# Fitting a nanobody to a DUF2283 protein

The starting design is a 121-residue nanobody that sits against the strands of a DUF2283 domain-containing protein from an Acidimicrobiia bacterium. All structures here are models, so read every effect on binding as a prediction rather than a measurement.

Target sequence: MIFSYDYDADALYIEITDSPVARTRQFDEGTMVDLDESGEVVGIEVLRPARAWPLKVIRASYELPDGDARILDSLWAQDPPRPYPFTRPPAFVS

Starting nanobody: QVQLVESGGGLVQAGGSLRLSCAASGFTFSNAIRAWYRQAPGKEREWVAAIFRPSGATRYADSVKGRFTISRDNAKNTVYLQMNSLKPEDTAVYYCNVNYWYVDSPPYNYWGQGTQVTVSA

Folding the sequences together gives this model.
Amino acid sequence: MIFSYDYDADALYIEITDSPVARTRQFDEGTMVDLDESGEVVGIEVLRPARAWPLKVIRASYELPDGDARILDSLWAQDPPRPYPFTRPPAFVS
Amino acid sequence: QVQLVESGGGLVQAGGSLRLSCAASGFTFSNAIRAWYRQAPGKEREWVAAIFRPSGATRYADSVKGRFTISRDNAKNTVYLQMNSLKPEDTAVYYCNVNYWYVDSPPYNYWGQGTQVTVSA
């Protein structure tokens, strides 16, 4: 499971698998689930991921790997959530 | 080892166009959020654009909306910035950026070396 984040967009992507995305389901104004052709979760896009977003609803709707689901629940039990870097990295070249 | 390499910069007259490329190597996380930043001499680095997941959600700074288009080619592990209607205030070094991490790892923040864009009046 891999995370990517943009500090200026305040947007997180959680990659579960590297399968091609076949369709996307929206769960709220800033939460979208990417699905493969078989209907398995490829990844989850979350805008403003420090908010209460519908992780529990997504887990009820789709099978996530047990290890991944447990980790996600643990990360969002924290304040701030664990997948955020503590501070924006400083600008640098080379 | 992750490397990001920008290319496609140069000197162009106002109103002209350039296409920047950012080729990535040493990682294959094709769904990573990729971003462009720029820095003019004596100024702080400024966010320009970001592209999300393969289905193509994009965001732009207000100063470039309608003029710049970010895109990606996952097969080439490359992100592009199409810059149209260039203005002298677009003169800067342009950098690409990625932030990603695996569970229980430190965050990875990678920058390219930059490519110079100079827009003459």

Numbering runs sequentially along each chain, without an antibody scheme. The nanobody's CDR3 loop lies along the target's first strand, where Trp101 and Asn99 form backbone hydrogen bonds with target Phe3 and Tyr5. In CDR1, Ile33 bonds to target Ser4 and rests against Ala11, Leu12 and Tyr13. In CDR2, Arg53 forms salt bridges with target Asp34 and Glu45.

Each round makes replacements in the current lead, the best nanobody so far.

## Round 1: F29M, A35E, R59H

Problem: What do F29M, A35E and R59H do together?

Solution: Predicted affinity falls. The model cannot place this variant reliably, so its contacts are unknown. Binder Ala35 lies near target Asp6, where a glutamate might be repelled, but the three replacements cannot be separated.

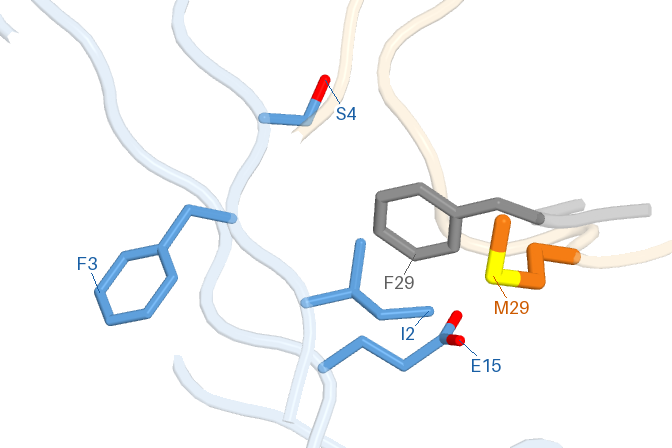
F29M near target Ile2, Ser4 and Glu15, with the old side chain gray, the new one orange and target residues blue. Here and below, any dashes link polar atoms that lie close in one sampled model; the discussion ignores those that don't recur across predictions.

## Round 2: F29Y

Problem: How does F29Y, which adds a hydroxyl in CDR1, fare?

Solution: Predicted affinity barely moves, and the current lead stays. Tyr29 keeps the phenylalanine's contacts with target Ile2 and Glu15, loses Ser4, and finds no hydrogen-bond partner on the target.

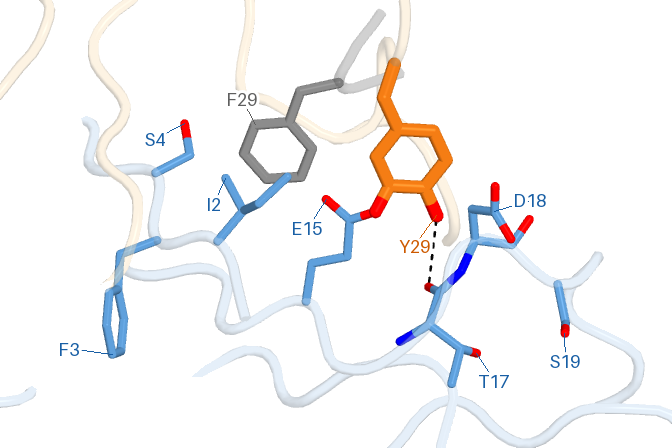
F29Y beside target Ile2, Ser4 and Glu15.

## Round 3: F52L, Y100K

Problem: What follows from pairing F52L in CDR2 with Y100K in CDR3?

Solution: The pair is predicted to impair binding. Leu52 keeps target Ala11 and trades Ala9 for Glu45. Tyr100 lay against target Ser4, whereas Lys100 only grazes Phe3, and binder Phe29 loses its contacts. A flexible, charged chain may cover this strand less well than a ring.

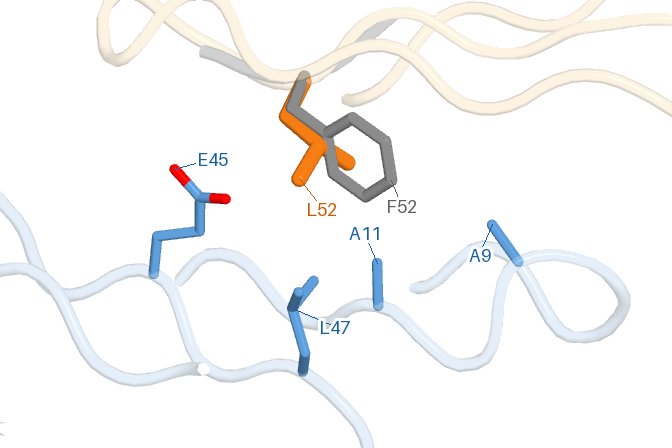
F52L with target Ala9, Ala11 and Glu45.

## Round 4: Y100H, Y102T

Problem: How does CDR3 respond to Y100H and Y102T?

Solution: This variant is less likely to bind, by the model, and has no dependable placement. The original tyrosines cover target Ser4 and Ile2, which smaller, more polar residues may do poorly.

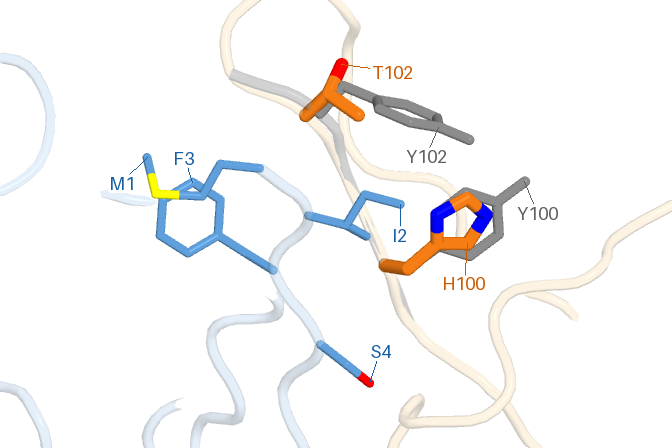
Y100H and Y102T along target Met1 through Ser4.

## Round 5: F29I, N99S, Y102F

Problem: What happens with F29I, N99S and Y102F?

Solution: Predicted affinity falls sharply. The replaced residues all meet the target's first strand, with Asn99 bonding to Ser4 and Tyr5. Serine could in principle keep backbone bonds, and without a trustworthy complex the cause remains open.

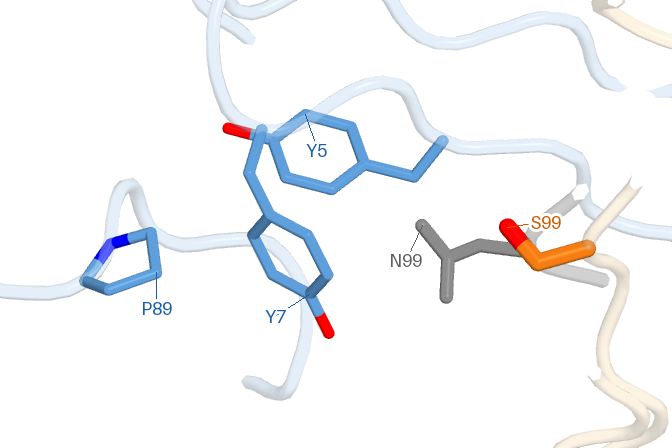
N99S near target Tyr5 and Tyr7.

## Round 6: S55R

Problem: Does S55R in CDR2 make a difference?

Solution: Predicted affinity rises, and this variant becomes the current lead. Neither serine nor arginine holds a steady target contact. Elsewhere, binder Tyr37 and Trp47 gain hydrogen bonds to target Asp6, and Trp47 meets Ala9, so the benefit may be indirect.

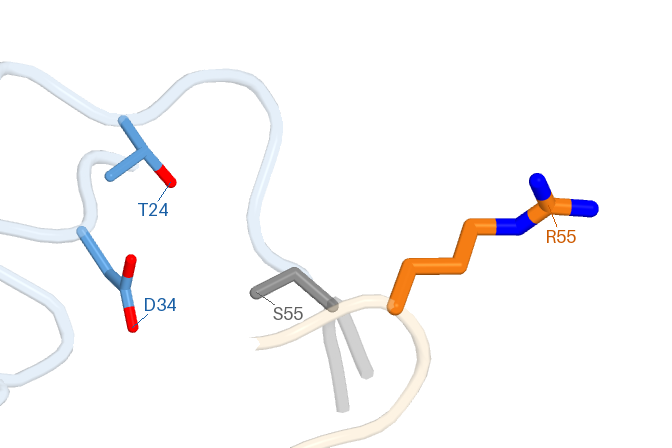
S55R with target Thr24 and Asp34.

## Round 7: A50S

Problem: What does the extra hydroxyl of A50S do?

Solution: It is predicted to impair binding. Ala50 only brushes target Asp6 and Ala9. Ser50 hydrogen-bonds to Asp6, but binder Tyr37 and Trp47 lose their bonds to that residue. The new bond seems to displace existing ones.

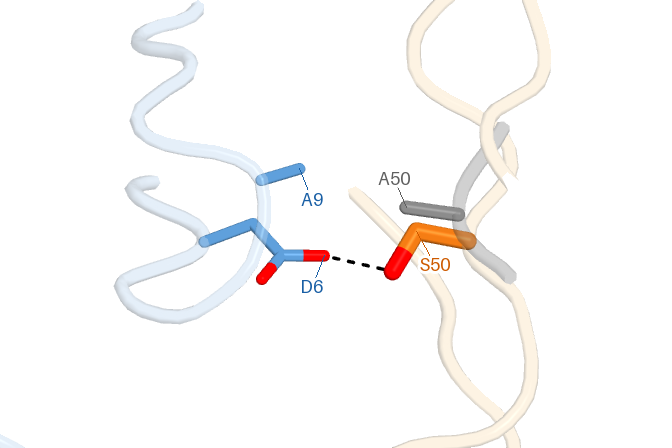
A50S beside target Asp6 and Ala9.

## Round 8: F52L, V103A, Y108E, N109G

Problem: How do F52L, V103A, Y108E and N109G work in combination?

Solution: Predicted affinity rises sharply, and all four enter the current lead. Ala103 keeps valine's contacts with target Met1, Phe3 and Ile71 and adds a backbone hydrogen bond to Met1, perhaps because a smaller side chain lets the backbones approach. Leu52 touches less of the target than phenylalanine, retaining Ala11 and Glu45. Binder positions 108 and 109 have no steady contact before or after. No single replacement can take the credit.

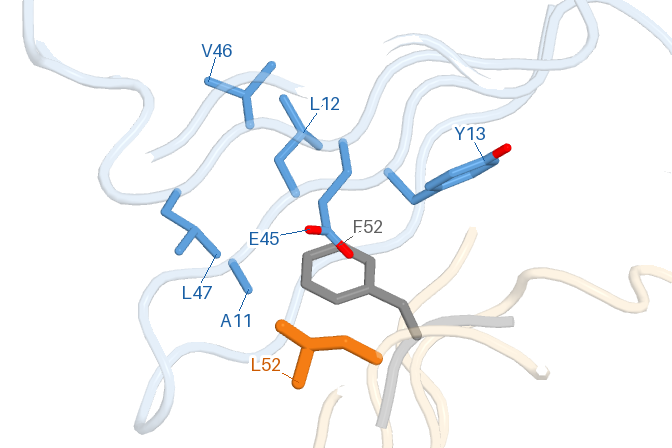
F52L among target Ala11, Tyr13, Glu45 and Leu47.

## Round 9: Y100F, G109N

Problem: What is the effect of Y100F with G109N, both in CDR3?

Solution: The nanobody is much less likely to bind, by the model. Phe100 covers target Ile2 and Ser4 just as tyrosine does, and Asn109 gains a contact with target Pro89. The contacts do not explain the drop, though glycine may allow a loop shape that asparagine resists.

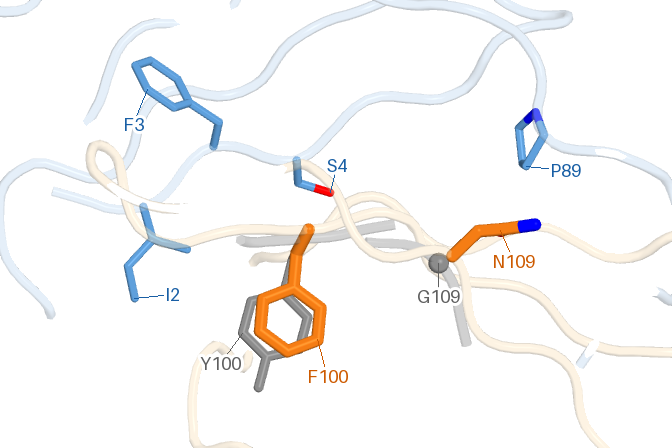
Y100F and G109N with target Ile2, Ser4 and Pro89.

## Round 10: I33V

Problem: What comes of shortening a CDR1 side chain with I33V?

Solution: Predicted binding is essentially unchanged, and isoleucine stays. Val33 trades target Ala11, Leu12 and Tyr13 for Ser4 while preserving the backbone bond to Ser4. That bond may matter more than the side chain's reach.

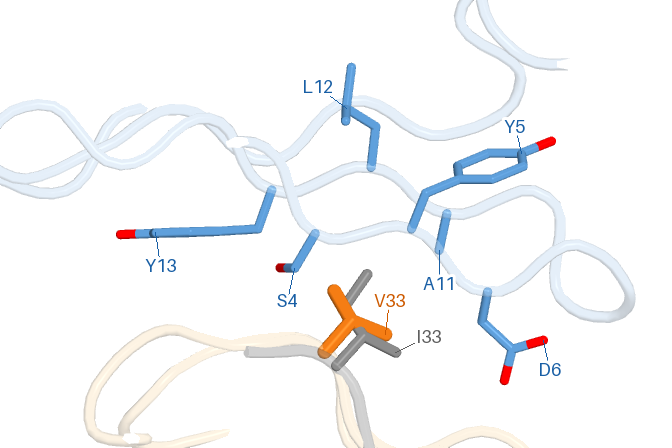
I33V near target Ser4, Ala11, Leu12 and Tyr13.

## Round 11: A57I, V98L

Problem: How do the larger side chains of A57I and V98L fare?

Solution: Predicted affinity holds level, and neither is kept. Ile57 reaches target Met32, which alanine does not, while Leu98 skims target Ser4 as valine does. Binder Phe29 loses target Ser4 and Tyr13, possibly offsetting any gain.

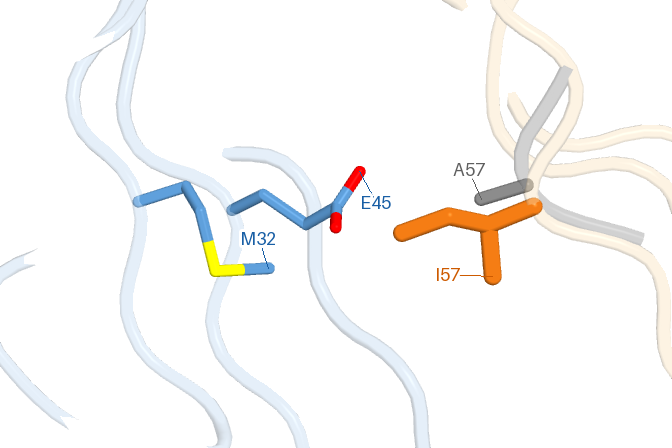
A57I with target Met32 and Glu45.

## Round 12: R55G, Y100F

Problem: What happens when R55G accompanies Y100F?

Solution: The pair is predicted to improve binding and joins the current lead. Arg55 only skirts target Val21 through Thr24, and glycine has no steady contact. Phe100 again keeps target Ile2 and Ser4, while binder Pro107 gains target Pro85. The contacts offer no clear cause, but the result points to G109N as the likelier problem in round 9.

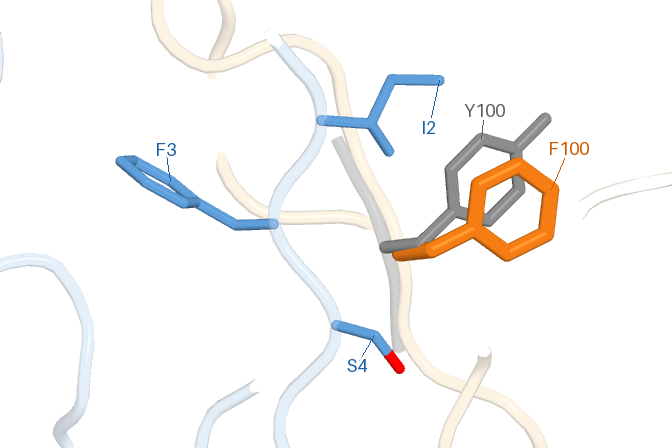
Y100F against target Ile2, Phe3 and Ser4.

## Round 13: F29L, P54L, A57G

Problem: Where do F29L, P54L and A57G take the design?

Solution: Predicted affinity rises, making this the current lead. Leu29 keeps only target Ile2, giving up Ser4, Tyr13 and Glu15. Binder positions 54 and 57 stay without steady contacts. Added flexibility in CDR2 could help, but the contacts do not account for the gain.

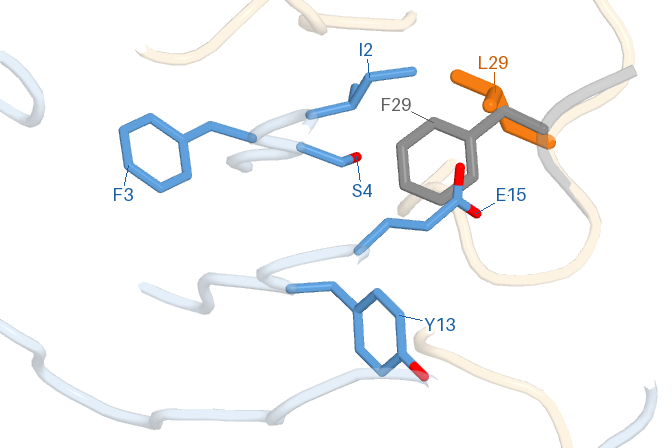
F29L near target Ile2, Ser4, Tyr13 and Glu15.

## Round 14: L29F, L52G, A103V

Problem: What results from L29F, L52G and A103V?

Solution: Predicted affinity falls steeply. Phe29 recovers its broader contacts, and Val103 retains alanine's, including the bond to target Met1. Gly52, however, loses target Ala11 and only grazes Glu45. Removing that side chain may leave a gap, though the blame could be shared.

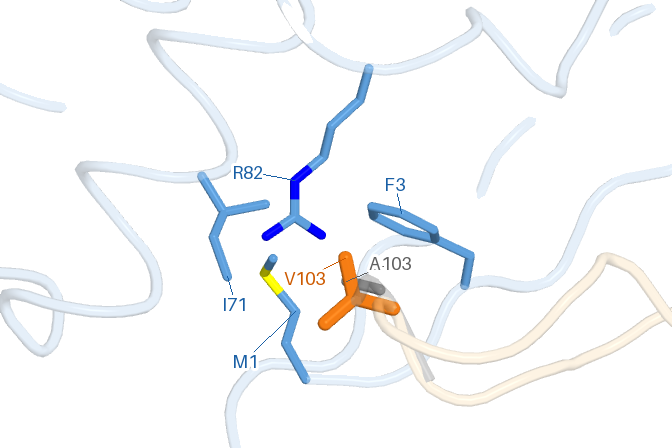
A103V beside target Met1, Phe3 and Ile71.

## Round 15: L29R, I33L, R53F, P107T

Problem: How does the nanobody take L29R, I33L, R53F and P107T?

Solution: It is far less likely to bind, by the model, which finds no convincing arrangement. Phe53 cannot form arginine's salt bridges to target Asp34 and Glu45, and Arg29 puts a charge where leucine meets nonpolar target Ile2. Either could contribute.

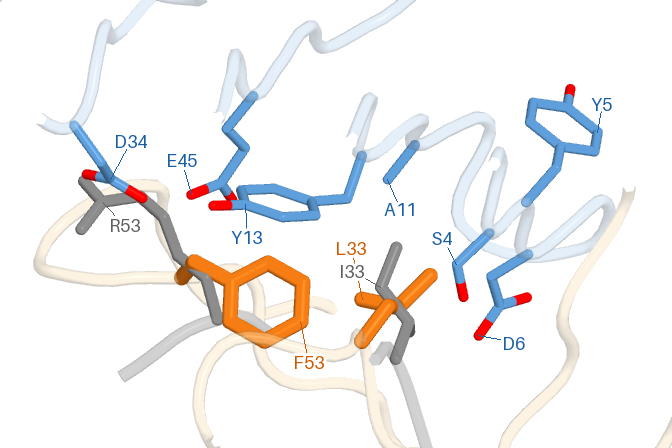
I33L and R53F with target Ser4, Tyr13, Asp34 and Glu45.

## Round 16: N31F, R53Q, A103V, P107Y

Problem: What do N31F, R53Q, A103V and P107Y do to binding?

Solution: They are predicted to impair it severely. Phe31 extends from target Tyr13 to Glu15, Asp18 and Val42, and Tyr107 swaps target Pro85 for Pro89. Neutral Gln53 bonds to target Glu45 through a backbone group but loses the salt bridges, while Val103 loses target Phe3 and the Met1 bond. These losses plausibly outweigh the added surface.

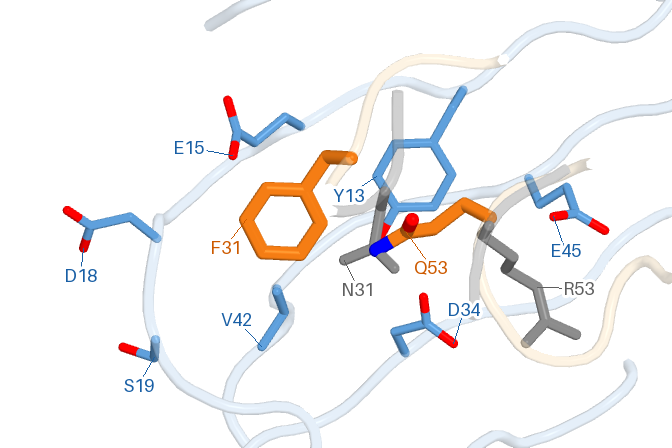
N31F and R53Q with target Tyr13, Glu15, Asp34 and Glu45.

## Round 17: Y102T, A103V

Problem: How do the neighboring replacements Y102T and A103V fare?

Solution: Predicted affinity drops by a wide margin. Tyr102 rests on target Ile2, which threonine hardly reaches, and Val103 lets go of target Met1, backbone bond included. Adjacent beta-branched residues may fit this end of the strand poorly.

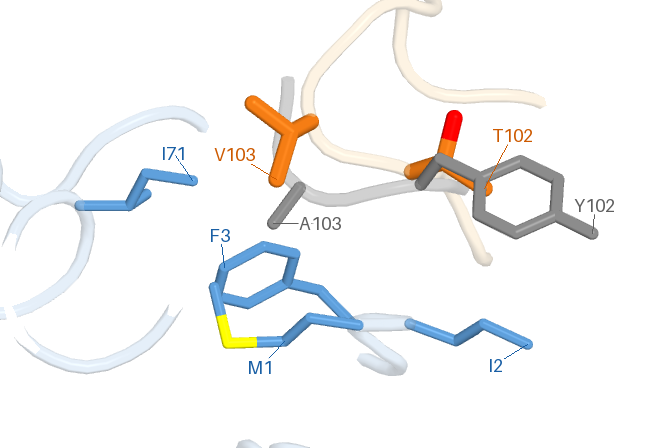
Y102T and A103V by target Met1, Ile2, Phe3 and Ile71.

## Round 18: N31F

Problem: What does N31F do alone?

Solution: Predicted affinity stays about the same, as does the current lead. Phe31 adds target Ile2, Ser4 and Glu15 to asparagine's Tyr13 contact, but binder Leu29 loses Ile2. The ring seems largely to take over a neighbor's job, and is unlikely to explain round 16 by itself.

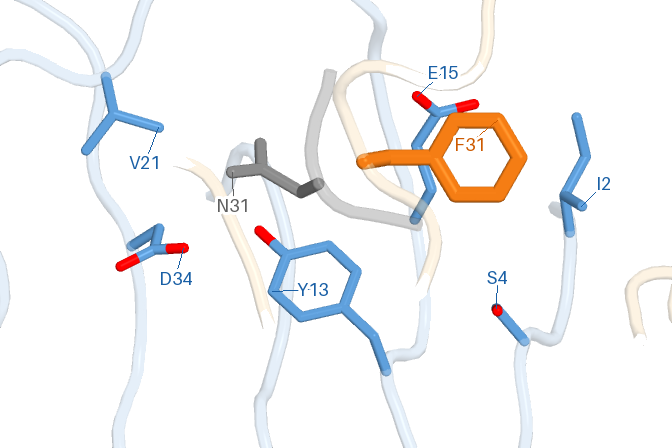
N31F among target Ile2, Ser4, Tyr13 and Glu15.

## Round 19: I33L, R53L, F100M, Y102F

Problem: What is the outcome of I33L, R53L, F100M and Y102F?

Solution: The set is predicted to impair binding and is not kept. Leu33 preserves the bond to target Ser4 and spreads to Tyr5 and Tyr13, while Met100 and Phe102 keep their predecessors' contacts. Leu53 still touches target Glu45 but loses Tyr13 and the salt bridges, making the missing charge the likeliest cause.

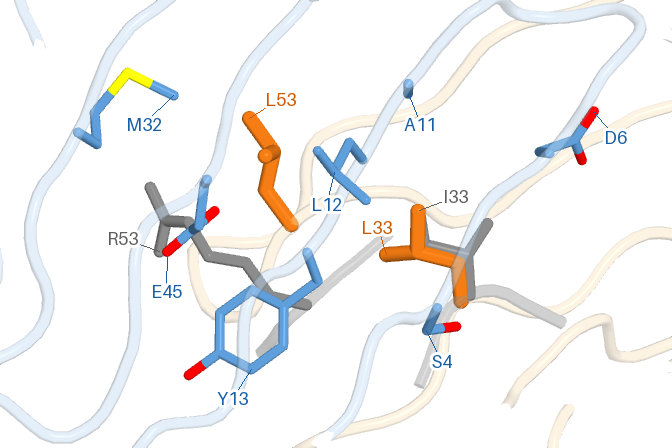
I33L and R53L with target Ser4, Tyr13 and Glu45.

## The resulting design

The best design comes from round 13. It carries F29L, F52L, P54L, S55G, A57G, Y100F, V103A, Y108E and N109G, has a confidently modeled interface, and is predicted to bind far better than the start.

Final nanobody: QVQLVESGGGLVQAGGSLRLSCAASGFTLSNAIRAWYRQAPGKEREWVAAILRLGGGTRYADSVKGRFTISRDNAKNTVYLQMNSLKPEDTAVYYCNVNFWYADSPPEGYWGQGTQVTVSA

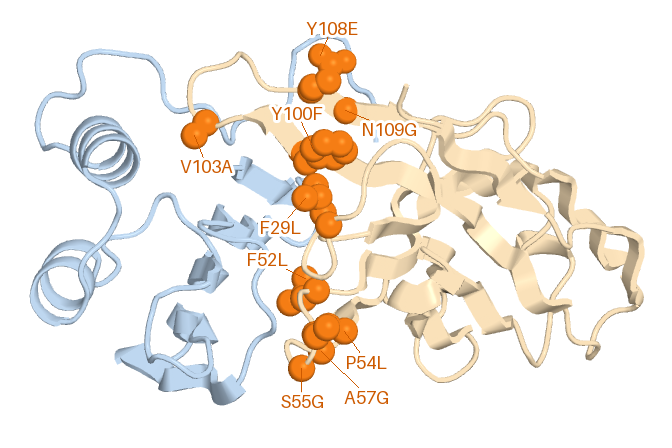
The whole final complex, with the target pale blue, the binder pale orange and side chains that differ from the start as orange spheres.

## What this target wants

The predictions favor a binder that pairs with the target's first strand. Binder Asn99, Trp101 and Ala103 form backbone bonds with target Tyr5, Phe3 and Met1, and Ile33 bonds to Ser4. Position 103 appears to suit a small side chain: every return to valine accompanies a large predicted loss, though always alongside other replacements.

The models also favor rings at binder positions 100 and 102 to cover target Ile2 and Ser4, leucine at 52 against target Ala11, and glycine at 109. Binder Arg53 supplies the positive charge for target Asp34 and Glu45, and every combination that removes it lowers predicted affinity. Binder positions 29, 31 and 33 tolerate some variation.

The predictions argue against serine at binder position 50, where it seems to compete for target Asp6, and more tentatively against glycine at 52, lysine or histidine at 100 and threonine at 102. Extra bulk at 31 or 57 adds contact without a predicted gain.